User: The target is urease subunit beta from Nocardia.

Target sequence: MIPGEYRLSDEPLPGGDRGAHVSVVMVNTGDRPIQVGSHLHLPEANAALEFDRAATEGCHLDIPAGTSIRFEPGVSRTVACARFGGRR

Starting nanobody, numbered sequentially rather than by an antibody scheme: QVQLQESGGGLVQPGGSLRLSCAASGSTSSIRIMGWYRQVPGKERELVATIKGDGAKIFADSARGRFTISRGNAKNTVYLQMNNLKPEDTAVYYCWSLSRGRGVTETWGQGTQVTVSS

Predicted complex (target, then binder):
Amino acid sequence: MIPGEYRLSDEPLPGGDRGAHVSVVMVNTGDRPIQVGSHLHLPEANAALEFDRAATEGCHLDIPAGTSIRFEPGVSRTVACARFGGRR
Amino acid sequence: QVQLQESGGGLVQPGGSLRLSCAASGSTSSIRIMGWYRQVPGKERELVATIKGDGAKIFADSARGRFTISRGNAKNTVYLQMNNLKPEDTAVYYCWSLSRGRGVTETWGQGTQVTVSS
Repeated sequence: MIPGEYRLSDEPLPGGDRGAHVSVVMVNTGDRPIQVGSHLHLPEANAALEFDRAATEGCHLDIPAGTSIRFEPGVSRTVACARFGGRR
Repeated sequence: QVQLQESGGGLVQPGGSLRLSCAASGSTSSIRIMGWYRQVPGKERELVATIKGDGAKIFADSARGRFTISRGNAKNTVYLQMNNLKPEDTAVYYCWSLSRGRGVTETWGQGTQVTVSS
């Protein structure tokens, strides 16, 4: 029995550009670990981290707040990024 | 737009040596980093070594001291010299490159099998 009050009228919203996720390849080109926190503005990340910084303007990692990603020396990762303040 | 071709894999006894080669073709002027990863079945690929255009090198802990990485004269070829091989070095070895052009992209070779007999 489905509760009548709860409607999952799930016309999926067009997920278009809301909260857009950009994926970029990042490589730690240094000889020490690099940690990137959830709220760092990505173009400001440690210079030894190689990635398309222009593509990340206005973005942070799309990971839970207060967490981080650790890049061991030489490691390549593909990461998801999100804009500050969400969409619009 | 970059293609990578590995060679030099094979069967070797523990304590032995192998030299892997990787030749890049296509848009090779955009390559910033070349290197090697390896993968044991059922596990994720792991870094072995990289070399940048300026010659700077990075080695994973498992490779440091036993492996060396170098570029060929034309800079389109990368070599991995593997010495004092151990059974745990058995894996598929993939050439890898990072290019910067309109964006930053990576390219992987087909892989070459290295087997160190136990």

Model: The structures and effects that follow are all computed, not measured in experiments.

User: If the binder carried Leu98→Trp, would binding get stronger?

Model: Yes, it is predicted to get stronger. In CDR3, leucine rests against target Val27 and Glu50. Tryptophan keeps both, reaches Val25 and Phe51, and hydrogen-bonds to Glu50, so its broad ring probably covers this largely hydrophobic patch better. This mutant becomes the parent.

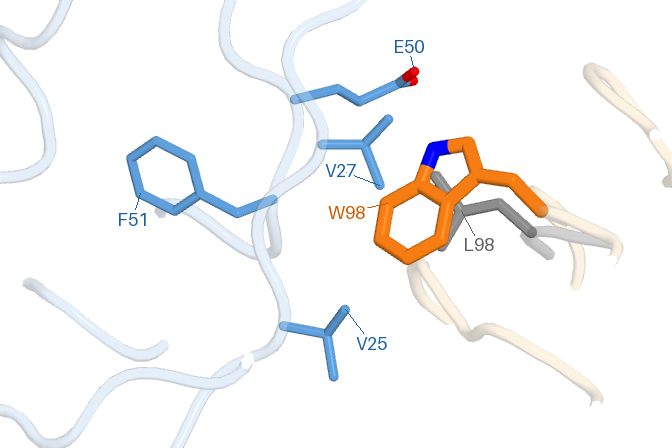
Leu98→Trp beside target Val25, Val27, Glu50 and Phe51, with the old side chain gray, the new orange and the target blue. Only one of the repeated predictions is pictured each time, with dashes for its possible hydrogen bonds; the discussion ignores those that don't recur across predictions.

User: Suppose someone swaps in Glu106→Phe. Is that an upgrade?

Model: No, a large predicted downgrade. This CDR3 glutamate touches target Val25 and hydrogen-bonds to Ser76. Phenylalanine cannot make that bond, which may be why the mutant has no reliable placement.

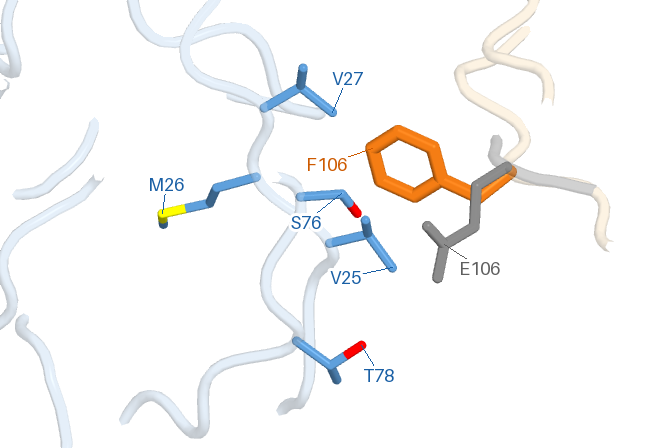
Glu106→Phe, overlaid on the parent's pose, near target Val25 and Ser76.

User: Does Lys52→Arg with Arg100→Ile retain, exceed or fall short of the parent's binding?

Model: It falls far short in the prediction. Lys52 in CDR2 lies against target Thr29 and hydrogen-bonds to its backbone, while Arg100 in CDR3 only grazes Glu50. The mutant's pose is uncertain, and either swap could be responsible.

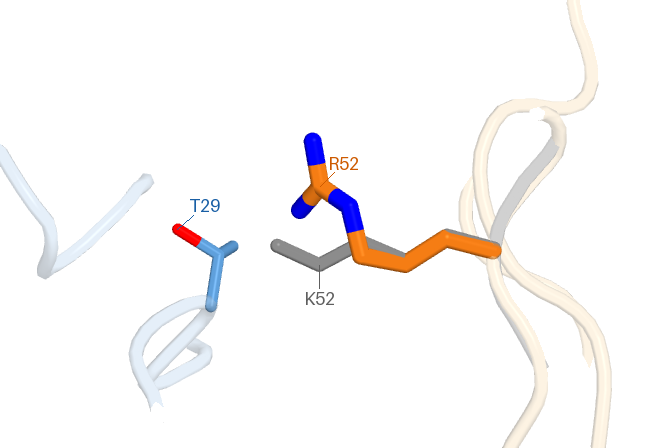
Lys52→Arg, overlaid on the parent's pose, near target Thr29.

User: What is the expected effect of Arg100→Leu?

Model: It is expected to diminish binding sharply, leaving no dependable pose. Arginine's faint contact with target Glu50 doesn't explain so much, though a greasy side chain may sit poorly near that acid.

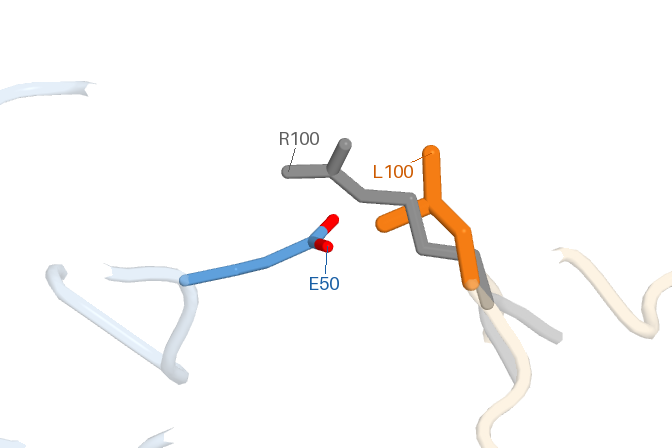
Arg100→Leu, overlaid on the parent's pose, near target Glu50.

User: Would Trp96→Thr strengthen binding?

Model: No, predicted binding weakens greatly, and the docking becomes uncertain. This CDR3 tryptophan covers target Val27 and Ser76, a strand surface that threonine is probably too small to span.

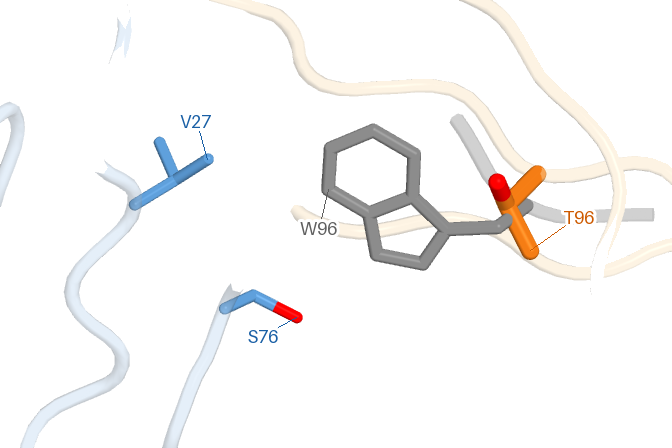
Trp96→Thr beside target Val27 and Ser76.

User: Would Trp96→Arg with Arg100→Lys be an upgrade?

Model: No, a steep computed downgrade, without a trustworthy pose. Lysine keeps the charge near target Glu50, but arginine puts a charge where a ring covered Val27. I suspect the lost tryptophan, though the swaps aren't separated here.

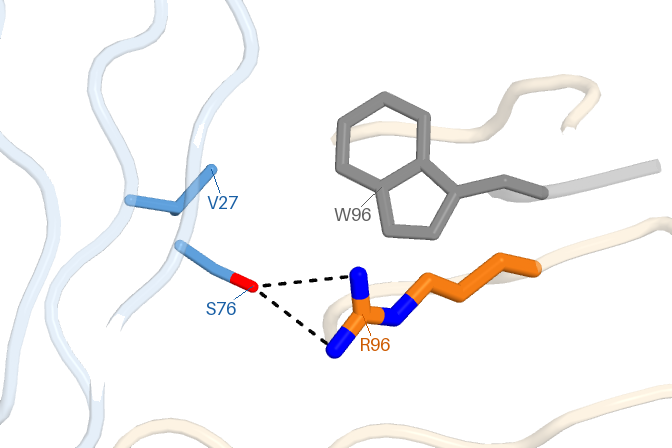
Trp96→Arg beside target Val27 and Ser76.

User: How does Trp98→Leu with Arg100→His compare with the parent?

Model: Its predicted binding falls short. His100 gains a hydrogen bond to target Glu50, but Leu98 gives up its own, along with Val25 and Phe51, matching leucine's earlier showing. Binder Tyr37 also loses its bond to target Ser76, and binder Ile58 shifts from Pro73 and Gly74 to Asp31.

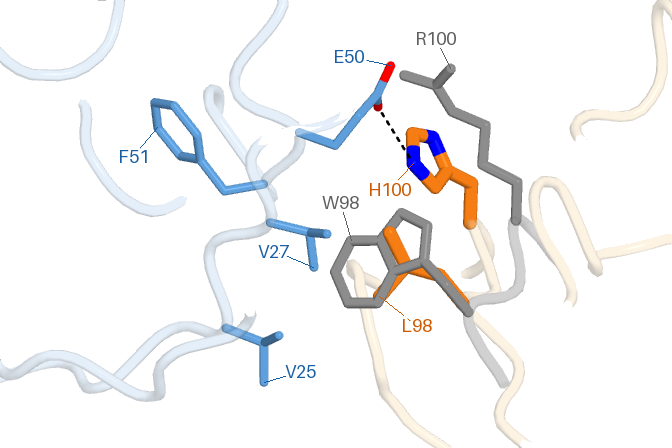
Trp98→Leu and Arg100→His beside target Val25, Val27, Glu50 and Phe51.

User: What should I expect from Arg100→Thr with Val104→Phe?

Model: Greatly enhanced binding is expected. In CDR3, Val104 has no lasting contact in the parent, whereas phenylalanine settles against target Phe51 and Asp52. Thr100, like arginine, only brushes target Glu50, and binder Arg32 now leans on that residue. The ring's reach is a plausible cause, but neither swap is isolated. Both carry forward.

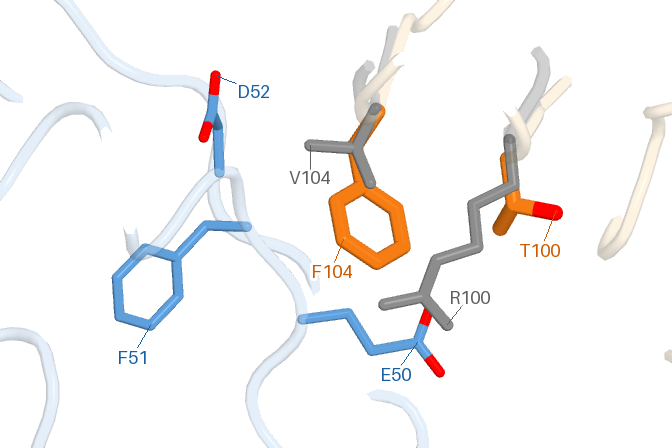
Arg100→Thr and Val104→Phe beside target Glu50, Phe51 and Asp52.

User: If the binder carried Lys52→Arg and Ile58→Met, would it bind more tightly?

Model: No, much more weakly, by the prediction. Arg52 keeps the backbone bond to target Thr29 but loses the snug fit against it. Position 58, also in CDR2, trades target Pro73 and Gly74 for Asp31, and framework Leu47 loses target Val75. The combined loss of packing may be the cost.

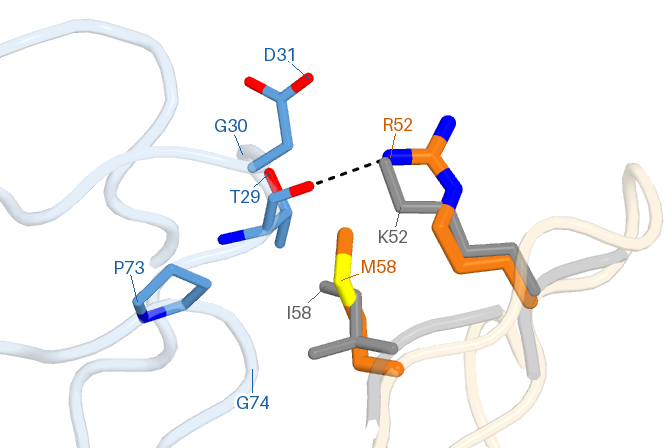
Lys52→Arg and Ile58→Met beside target Thr29, Asp31, Pro73 and Gly74.

User: Is Thr100→His an upgrade?

Model: No, more of a wash in the model, so threonine stays. Its light touch on target Glu50 disappears, as does binder Arg32's packing there, suggesting neither matters much.

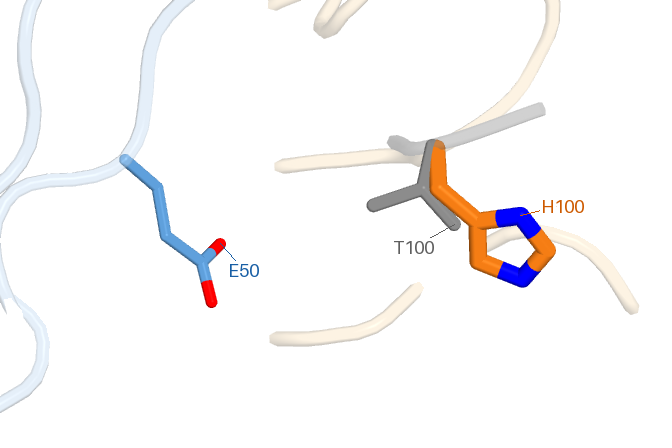
Thr100→His near target Glu50.

User: Does Thr50→Leu with Lys52→Tyr retain the parent's binding?

Model: No, it is predicted to fall far short, with no convincing pose. Binder Thr50 in CDR2 skims target Gly74, and Lys52 bonds to Thr29's backbone. Bulkier replacements may crowd this stretch or break that bond.

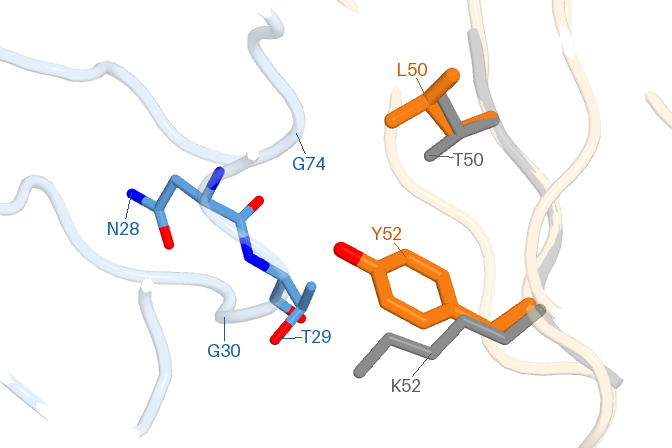
Thr50→Leu and Lys52→Tyr, overlaid on the parent's pose, near target Thr29 and Gly74.

User: What is the expected effect of Trp98→Met with Phe104→Lys?

Model: Binding is expected to drop steeply, and the pose is unresolved. The rings covering target Val25, Val27, Glu50, Phe51 and Asp52 both go, and flexible chains probably cannot replace their flat surfaces.

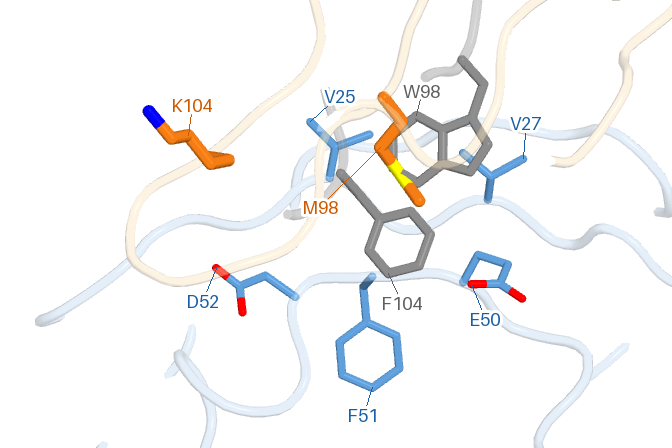
Trp98→Met and Phe104→Lys beside target Val25, Val27, Glu50, Phe51 and Asp52.

User: Would Thr50→Asn with Thr105→Tyr make binding stronger?

Model: Yes, stronger in the prediction. Asparagine's amide turns a glancing contact with target Gly74 into a backbone hydrogen bond, and binder Trp98 regains target Phe51, a contact missing in the parent. Position 105 in CDR3 has no steady contact either way. The new bond may be the reason, though tyrosine could act indirectly. This is the new parent.

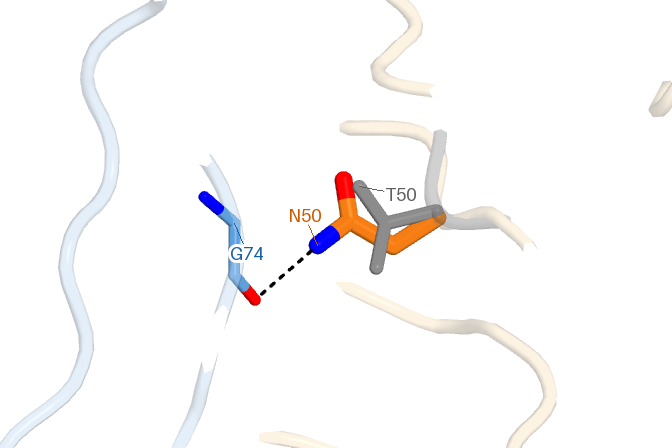
Thr50→Asn beside target Gly74.

User: Suppose Ile58→Thr and Glu106→Gln go in. An upgrade?

Model: No, a predicted wash, and the parent stays. Thr58 keeps target Pro73 but loses Gly74. Gln106 preserves both the Val25 contact and the Ser76 bond, suggesting that hydrogen bonding matters more there than charge.

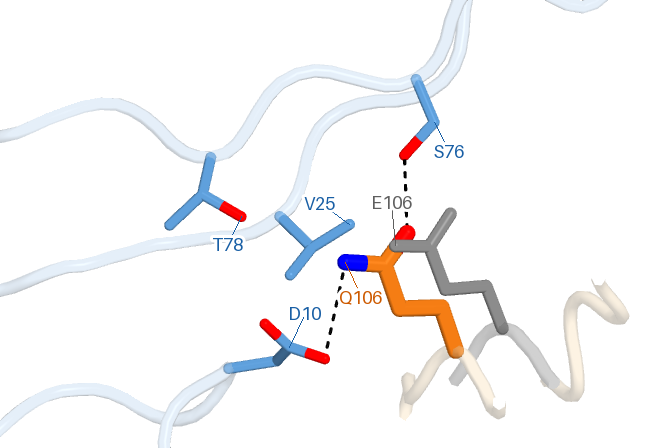
Glu106→Gln near target Val25 and Ser76.

User: Does Ile33→Ser with Lys52→Glu exceed, retain or fall short of the parent?

Model: Its modelled binding falls far short, with no credible docking. Ile33 in CDR1 only skirts target Val27 and Thr29. Glutamate cannot donate lysine's hydrogen bond to Thr29's backbone, a possible cause, though the smaller serine may contribute.

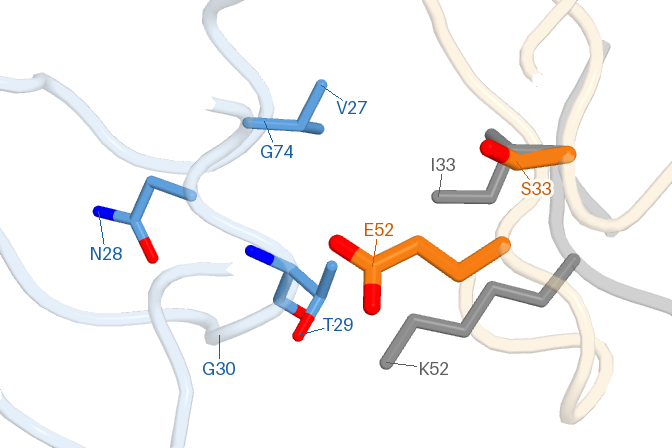
Ile33→Ser and Lys52→Glu, overlaid on the parent's pose, near target Val27 and Thr29.

User: What do you expect from Lys52→Asn with Ile58→Met?

Model: I expect diminished binding. Asn52, perhaps too short, loses target Thr29. Met58 picks up Thr29 and Gly30 and keeps Pro73, but leaves Gly74, while binder Trp98 loses target Phe51. Methionine's new contacts apparently don't compensate.

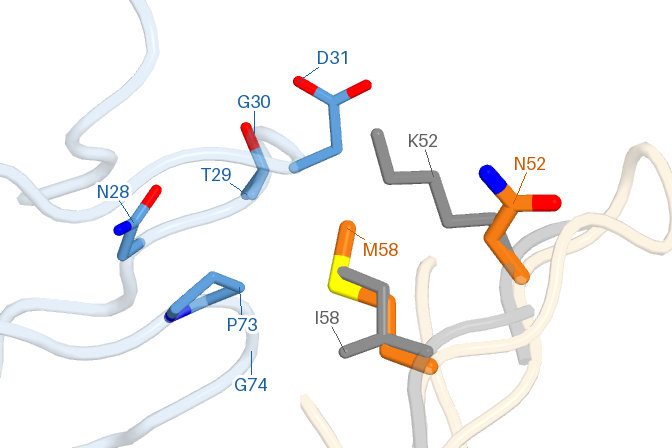
Lys52→Asn and Ile58→Met beside target Thr29, Gly30, Pro73 and Gly74.

User: With Ile33→Tyr and Trp98→Leu, would binding get stronger?

Model: No, predicted binding weakens severely, and the placement is unreliable. Leucine removes the ring and its bond to target Glu50. It has docked before, however, so tyrosine may add crowding near target Val27 and Thr29.

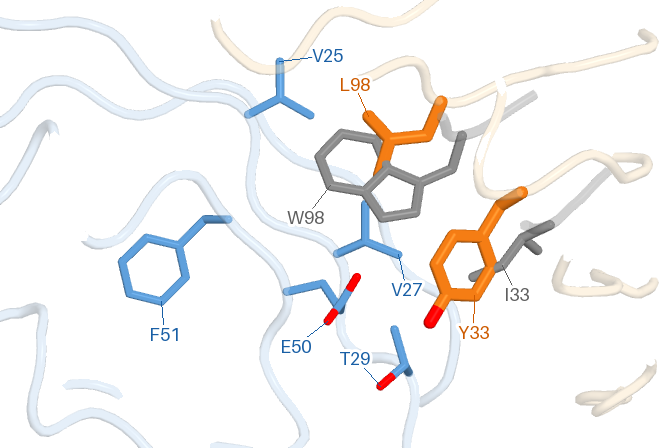
Ile33→Tyr and Trp98→Leu beside target Val25, Val27, Thr29, Glu50 and Phe51.

User: Would Phe104→Tyr be an upgrade?

Model: No, it computes as a wash. Either ring lies against target Phe51 and Asp52, and the hydroxyl adds no evident bond. Phenylalanine stays.

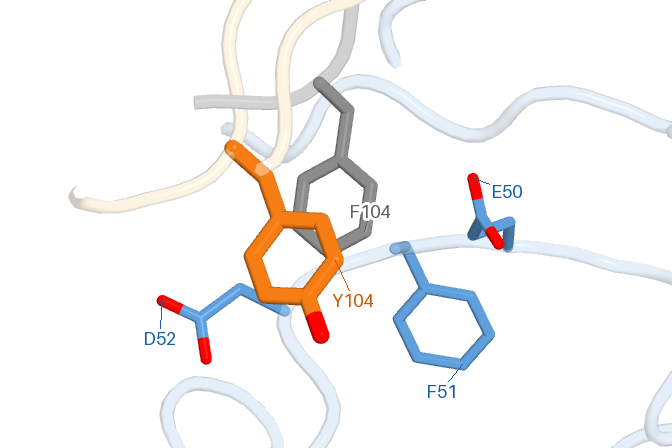
Phe104→Tyr beside target Phe51 and Asp52.

User: Where does Asn50→Ile with Ile58→His stand against the parent?

Model: Far short, as predicted binding goes. Ile50 cannot make asparagine's bond to target Gly74, and His58 keeps only Pro73. Binder Tyr37 gains a bond to Gly74's backbone, but Leu47 loses target Val75 and Trp98 loses target Phe51. A looser hold on this turn may explain the drop.

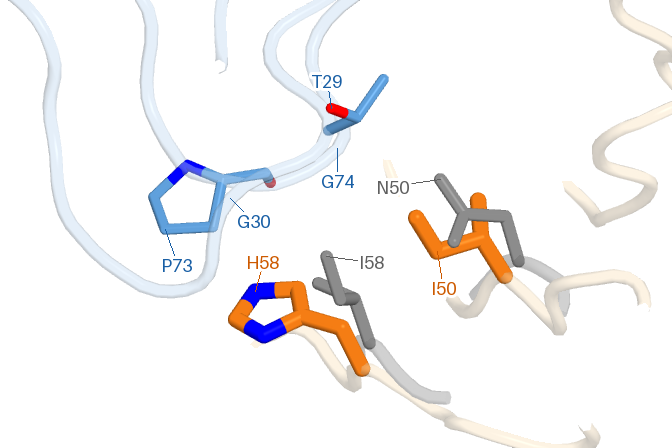
Asn50→Ile and Ile58→His beside target Pro73 and Gly74.

User: Which design is best overall?

Model: The parent carrying Thr50→Asn, Leu98→Trp, Arg100→Thr, Val104→Phe and Thr105→Tyr. Its modelled interface is confident, and it is predicted to bind far better than the start.

Final sequence: QVQLQESGGGLVQPGGSLRLSCAASGSTSSIRIMGWYRQVPGKERELVANIKGDGAKIFADSARGRFTISRGNAKNTVYLQMNNLKPEDTAVYYCWSWSTGRGFYETWGQGTQVTVSS

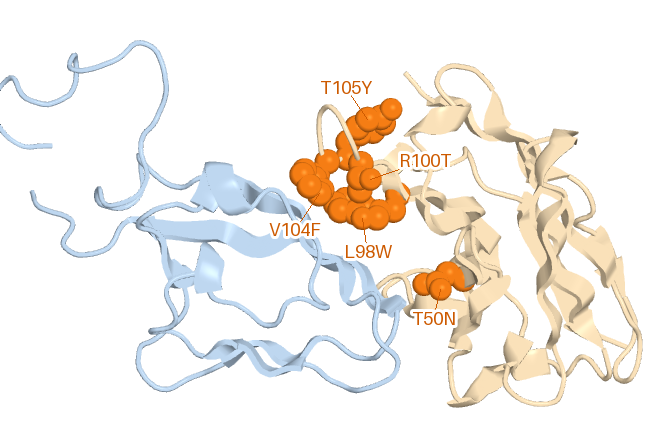
The final complex, with the target pale blue, the binder pale orange and the changed side chains as orange spheres.

User: What does this target want from a binder?

Model: The predictions favor large CDR3 aromatics: Trp96 over target Val27 and Ser76, Trp98 across Val25, Val27 and Phe51 with a bond to Glu50, and phenylalanine or tyrosine at 104 against Phe51 and Asp52. Binder position 106 suits glutamate, or apparently glutamine, bonding to target Ser76.

They also favor hydrogen bonds to the target's backbone, from binder Asn50 to Gly74, Lys52 to Thr29 and Tyr37 to Ser76. Binder Leu47 and Ile58 add nonpolar contact along target Pro73 to Val75, and binder Arg32 forms a salt bridge with target Glu50.

In the binder, they argue against giving up either CDR3 tryptophan, and against phenylalanine at 106 or leucine at 100, where threonine and histidine do about equally well. Replacing Lys52 or putting a bulky nonpolar residue at 50 also looks risky, though those swaps only appear alongside others.